Target, a DUF3310 domain-containing protein: MDKSKYYYDYKRNVNDSALETAKERNIPSYYIGSVYGYEARKVVEDWSLSYNIGTAVTYLLRCGKKAEQGMSSKEKHIDDIKKAINHLKFEIETLENEKSNQ

Starting antibody Fv: VH: EVQLVESGGGLVQPGGSLRLSCAASGFTLSYRWIHWVRQAPGKGLEWVASIWTGSGYTYYADSVKGRFTISADTSKNTAYLQMNSLRAEDTAVYYCARQTTHGGLYWGQGTLVTVSS VL: DIQMTQSPSSLSASVGDRVTITCRASQRDDGGVYVAWYQQKPGKAPKLLIYSVSRLQSGVPSRFSGSRSGTDFTLTISSLQPEDFATYYCQQVNPDPQLTFGQGTKVEIK

The site was largely helical. At the start, light Val33, Tyr34 and Val93 covered a patch formed by target Arg41, Val44, Ser50 and Tyr51. Light Asp30 lay against target Tyr31, light Pro95 met target Tyr59, and light framework Arg68 formed a salt bridge with target Glu45.

Numbering is sequential along each chain. All structures and binding effects here were inferred by computation, and none was measured.

## Round 1

Serine in place of heavy Tyr31, phenylalanine in place of light Tyr34 and leucine in place of light Val93 were flagged as probably tighter than the start in the prediction.

In CDR-H1, where tyrosine had lacked a steady partner, serine packed against target Glu93 and hydrogen-bonded through its backbone to target Thr94. Light Phe34 kept its packing but lost hydrogen bonds to the backbone of target Leu49 and Ser50. Light Leu93 stayed on target Tyr51. No edit could be credited alone, and all three entered the working design.

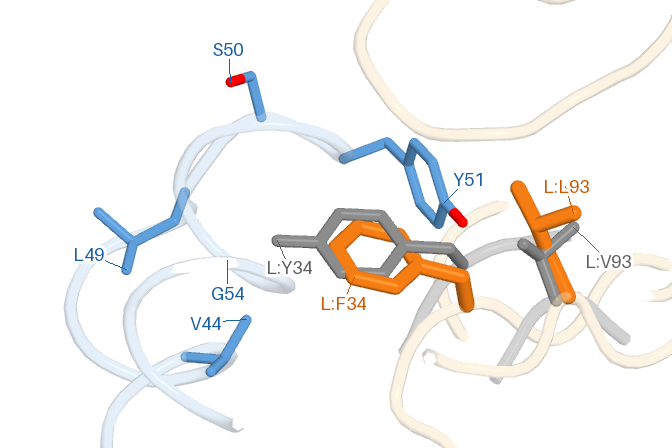
Light Phe34 and Leu93 near target Val44, Ser50 and Tyr51, with old side chains gray, new ones orange and target residues blue. Each close-up shows one of several predicted models, with close polar atoms joined by dashes; the text counts only contacts that most of the models share.

## Round 2

Tyrosine in place of light Arg28, aspartate in place of light Phe34 and glutamate in place of light Asp96 — computed call: far worse than the working design.

The complex could not be placed reliably, so the new contacts were unknown. Putting a charge where a ring had covered target Val44 and Tyr51 was one plausible cost. The edits were dropped.

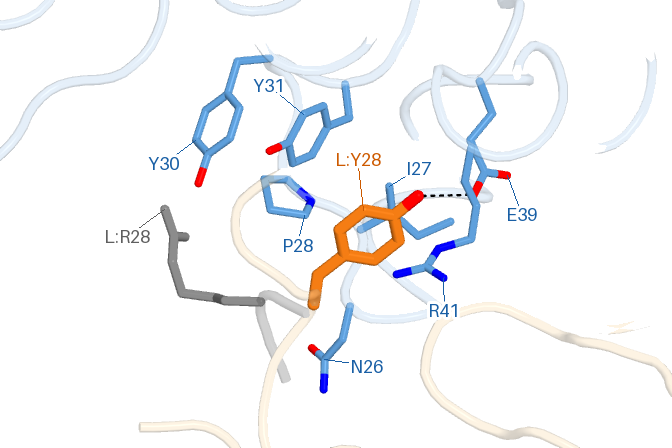
Tyrosine in place of light Arg28, with target Asn26, Pro28 and Tyr31.

## Round 3

With asparagine in place of light Gln27 and isoleucine in place of light Pro95, the predicted interaction was reinforced.

Light position 27 lost its hold on target Asn26. In CDR-L3, isoleucine preserved proline's packing and backbone hydrogen bond with target Tyr59 while also reaching target Thr55 and Thr58. A branched hydrocarbon suits threonine methyl groups, which may have outweighed the loss. Both edits were kept.

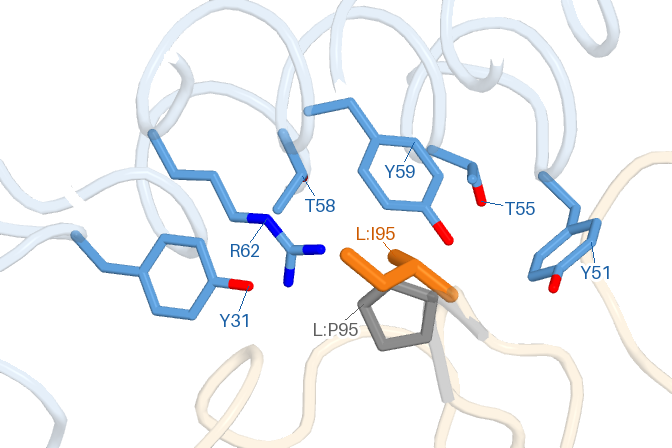
Isoleucine in place of light Pro95, with target Thr55, Thr58 and Tyr59.

## Round 4

Aspartate in place of heavy Thr28 and glutamate in place of heavy Ser31 were flagged for much looser predicted binding.

Heavy position 28 lost a faint contact with target Asn101. Heavy Glu31 hydrogen-bonded to target Asn86, giving up serine's contacts with target Glu93 and Thr94. Repulsion between the added acids and that Glu93 may have contributed. Neither edit was kept.

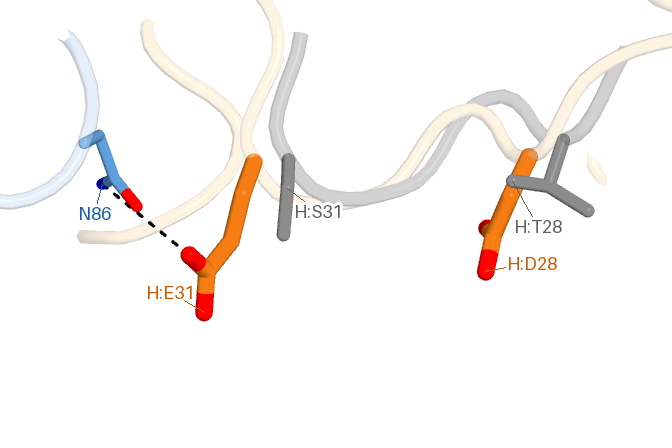
Heavy Glu31 and Asp28 with target Asn86, the old binder laid onto the new pose.

## Round 5

Leucine in place of heavy Ser31, proline in place of heavy Gln99 and serine in place of light Phe34 — computed call: far worse.

No dependable binding geometry emerged. Serine removed a ring that had packed on target Tyr51, proline could have distorted CDR-H3, and leucine might have crowded target Glu93. These possibilities could not be separated, and the working design stood.

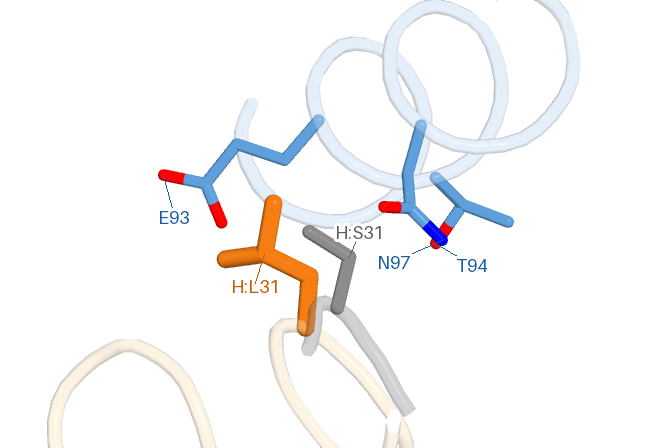
Leucine in place of heavy Ser31, with target Glu93, Thr94 and Asn97.

## Round 6

With leucine in place of heavy Gly103 and glutamate in place of light Asp96, the modelled interaction was undermined.

The CDR-H3 glycine had grazed target Tyr51, whereas leucine found no lasting partner. Light Glu96 lost aspartate's hydrogen bond to target Tyr59 and only brushed that residue and target Arg62 and Lys83, suggesting that length mattered even with charge preserved. Both were discarded.

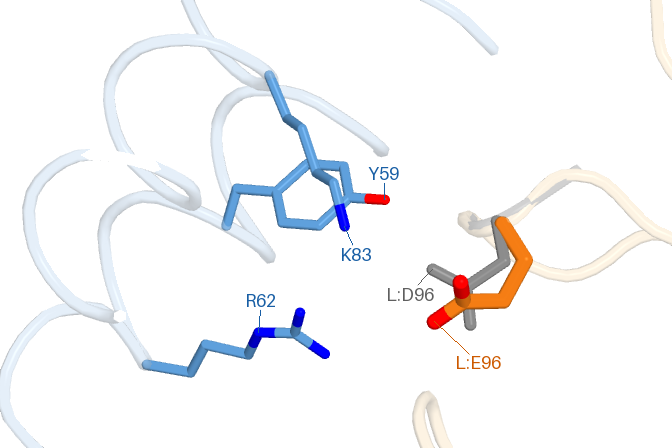
Glutamate in place of light Asp96, with target Tyr59, Arg62 and Lys83.

## Round 7

Tyrosine in place of both heavy Trp52 and light Phe34 was predicted to be probably looser than the working design.

Heavy Tyr52 still packed on target Phe90, but traded tryptophan's hydrogen bond to target Glu93 for bonds to target Phe90 and Thr94. Light Tyr34 regained its original bonds to the target backbone. Added hydrogen bonds may not have repaid the cost of removing water from the hydroxyls. Neither edit stayed.

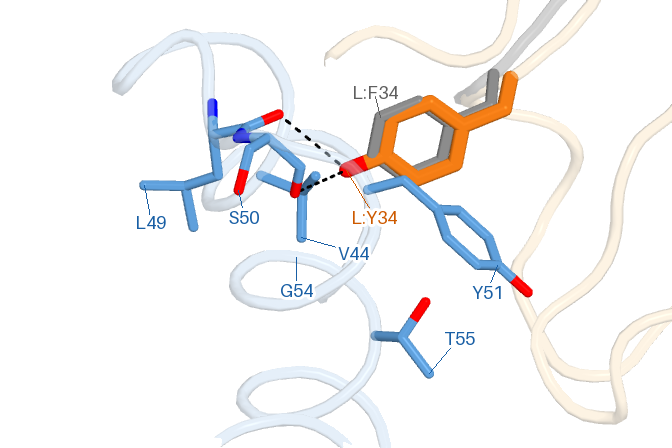
Tyrosine in place of light Phe34, with target Val44, Leu49, Ser50 and Tyr51.

## Round 8

Glutamate in place of heavy Tyr57 — computed call: worse.

This CDR-H2 tyrosine had packed against target Asn86 and Phe90 and hydrogen-bonded to the former. Glutamate scarcely reached either, and a new bond from light Asp29 to target Tyr30 apparently did not compensate. The lone edit pointed to the value of the phenol ring, which was retained.

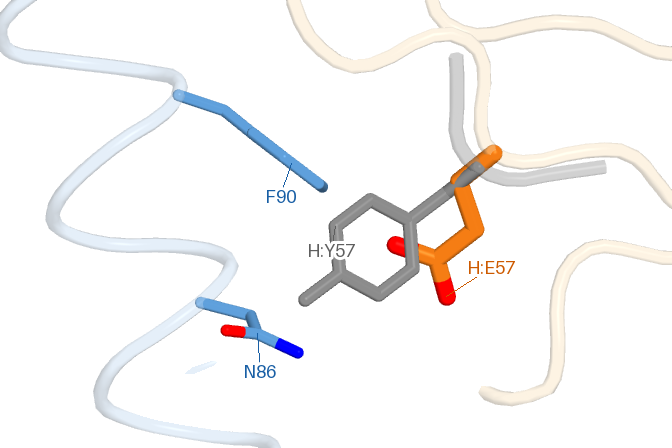
Glutamate in place of heavy Tyr57, with target Asn86 and Phe90.

## Round 9

Due to valine in place of light Pro97, the predicted interaction was reinforced.

Proline had only skimmed target Tyr51, and valine only skimmed target Tyr51 and His87, so the contacts did not explain the gain. Releasing proline's backbone constraint may have helped CDR-L3 settle. Valine joined the working design.

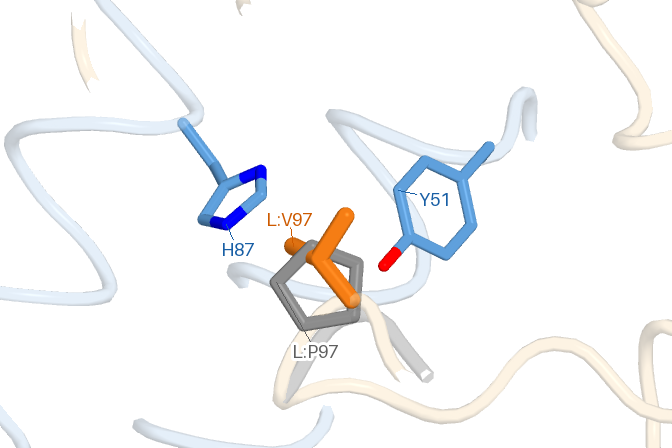
Valine in place of light Pro97, with target Tyr51 and His87.

## Round 10

Threonine in place of heavy Gly54 was flagged as probably indistinguishable from the working design in modelled binding.

Threonine packed against target Glu93, which the CDR-H2 glycine had hardly reached, and the light Gly70 backbone gained a hydrogen bond to target Arg41. The extra contact brought no evident benefit, and glycine stayed.

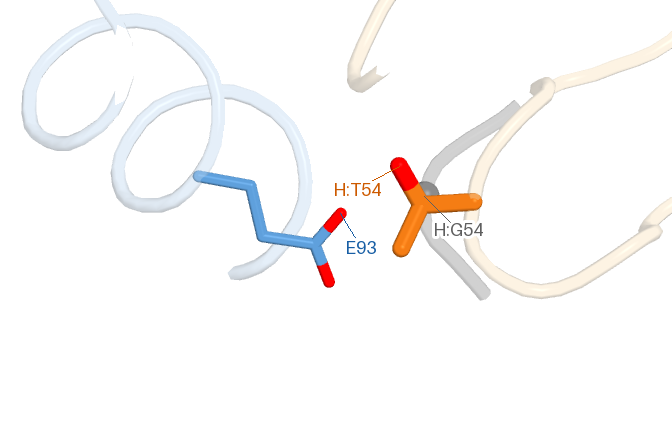
Threonine in place of heavy Gly54, with target Glu93.

## Round 11

Asparagine in place of light Asp29 and lysine in place of light Leu93 — computed call: worse.

In CDR-L1, neutral asparagine lost the salt bridge to target Lys66 and the backbone hydrogen bond to target Tyr31. Lysine still lay on target Tyr51 but brought a charge to a hydrophobic contact. Either could have hurt, and both were dropped.

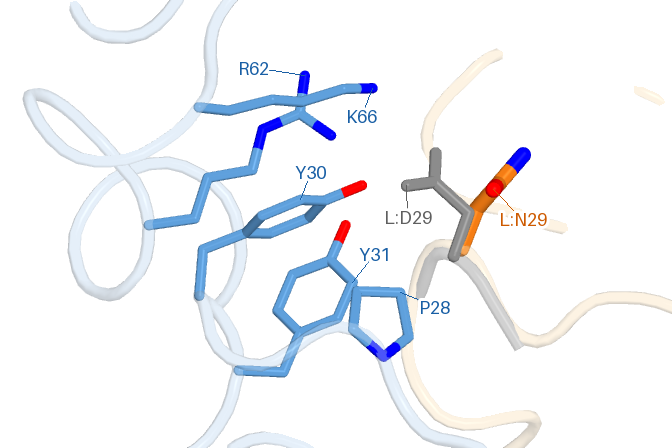
Asparagine in place of light Asp29, with target Tyr31 and Lys66.

## Round 12

With leucine in place of light Asn94 and tyrosine in place of light Ile95, the computed interaction was undermined.

Light position 94 kept its backbone hydrogen bond to target Tyr51. Tyrosine packed on target Thr55 and Thr58 and hydrogen-bonded to the latter, but lost hold of target Tyr59, perhaps because the ring fitted poorly there. The working design was unchanged.

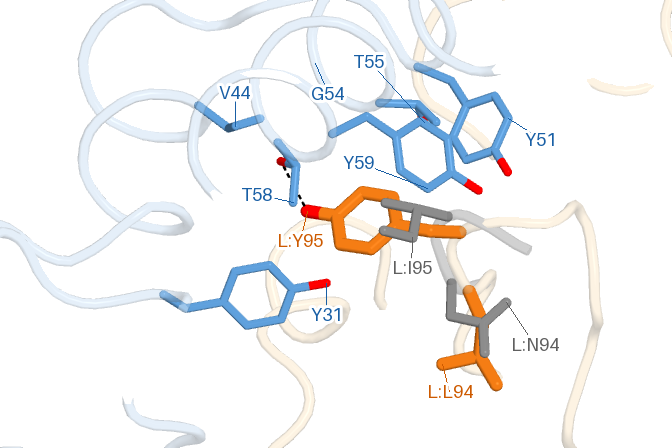
Light Tyr95 and Leu94, with target Tyr51, Thr55, Thr58 and Tyr59.

## Round 13

Valine in place of heavy Ser55 and proline in place of light Gly31 were predicted to bind about as well as the working design.

Valine, like serine, remained at the fringe of target Phe90 and Glu93. Proline turned a glancing contact with target Arg41 into packing on target Tyr31, Arg41 and Thr58, while light Asp96 gained a salt bridge to target Lys83. The contacts left the tie unexplained, and neither edit was adopted.

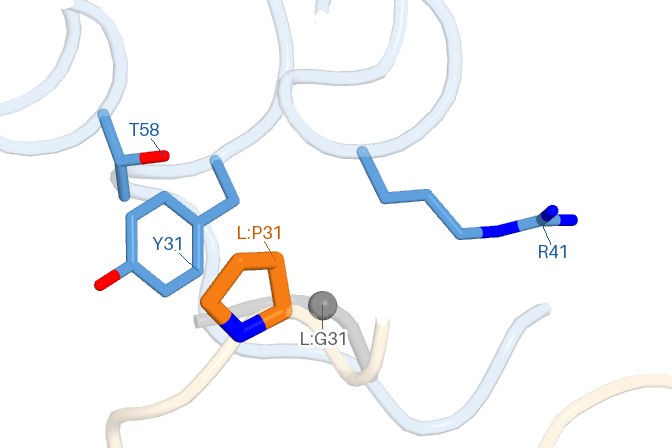
Proline in place of light Gly31, with target Tyr31, Arg41 and Thr58.

## Round 14

Threonine in place of heavy Trp33, tryptophan in place of light Asp30 and glutamine in place of light Arg55 — computed call: far worse.

Heavy Trp33 had spanned target Tyr51, His87 and Phe90 and hydrogen-bonded to target Asn52. The much smaller threonine held none of these. Light Gln55 lost CDR-L2's bond to target Ser48, and light Trp30 made only marginal contacts. The binder shifted, losing hydrogen bonds from heavy Ser31 and Trp52. Removing the heavy-chain indole was a likely but unisolated cause, and all three edits were rejected.

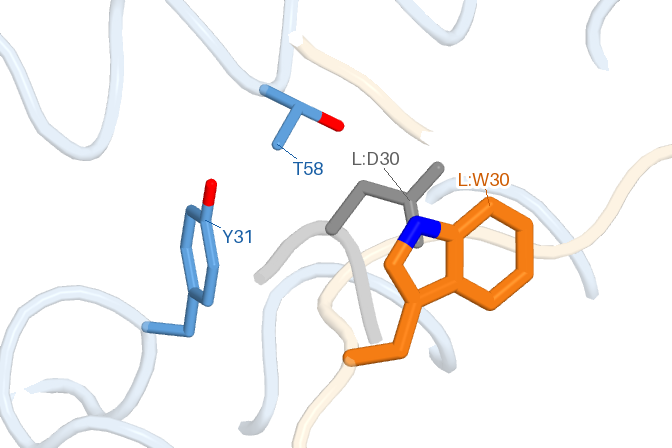
Tryptophan in place of light Asp30, with target Tyr31 and Thr58.

## Round 15

With valine in place of heavy Trp52, methionine in place of light Leu93 and leucine in place of light Asp96, the predicted interaction was severely undermined.

The placement was too uncertain to read. Valine and leucine lacked the groups that had hydrogen-bonded to target Glu93 and Tyr59, and valine offered no ring to target Phe90, any of which might have mattered. None was carried forward.

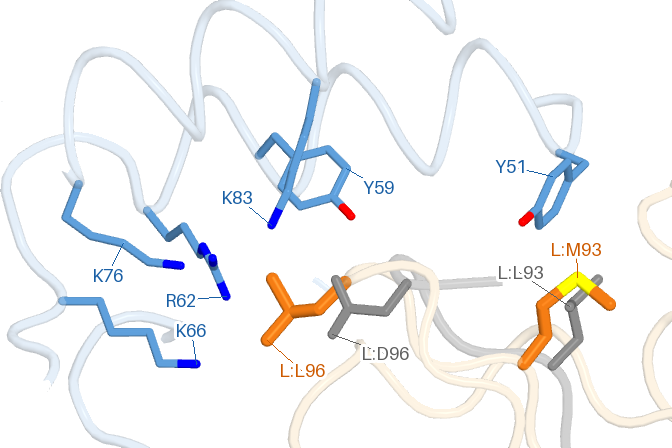
Light Leu96 and Met93, with target Tyr51, Tyr59 and Lys83.

## Final design

The best design combined the edits of rounds 1, 3 and 9: VH: EVQLVESGGGLVQPGGSLRLSCAASGFTLSSRWIHWVRQAPGKGLEWVASIWTGSGYTYYADSVKGRFTISADTSKNTAYLQMNSLRAEDTAVYYCARQTTHGGLYWGQGTLVTVSS VL: DIQMTQSPSSLSASVGDRVTITCRASNRDDGGVFVAWYQQKPGKAPKLLIYSVSRLQSGVPSRFSGSRSGTDFTLTISSLQPEDFATYYCQQLNIDVQLTFGQGTKVEIK

It was predicted to be far better than the start, with moderate confidence in its interface.

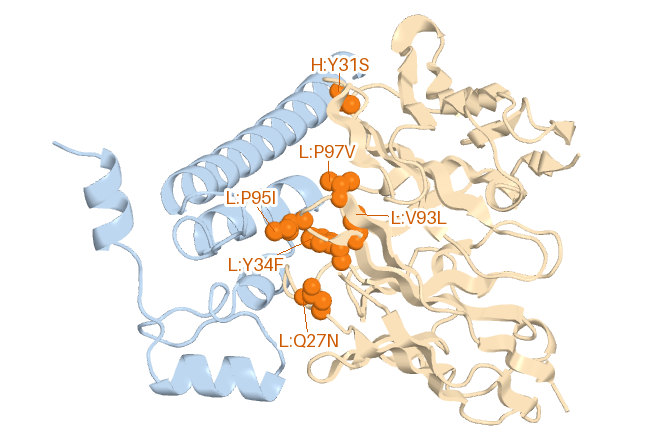
The final complex, with the target pale blue, the binder pale orange and side chains that differ from the start as orange spheres.

The predictions favored aromatic side chains at heavy 33, 52 and 57, packed around target Phe90 and hydrogen-bonded to target Asn52, Glu93 and Asn86 respectively, with a small serine at heavy 31. On the light chain, they favored hydrophobic Phe34 and Leu93 against target Tyr51, branched Ile95 across target Thr55, Thr58 and Tyr59, and valine at 97. Polar support came from light Asp29, Arg55, Arg68 and Asp96, paired respectively with target Lys66, Ser48, Glu45 and Tyr59.

They disfavored replacing the interface rings with small or acidic residues, adding charge to the hydrophobic contacts or acids to CDR-H1, and altering light Asp29 or Asp96. Most of these preferences came from grouped edits, and only those for heavy Tyr57 and light Val97 were isolated.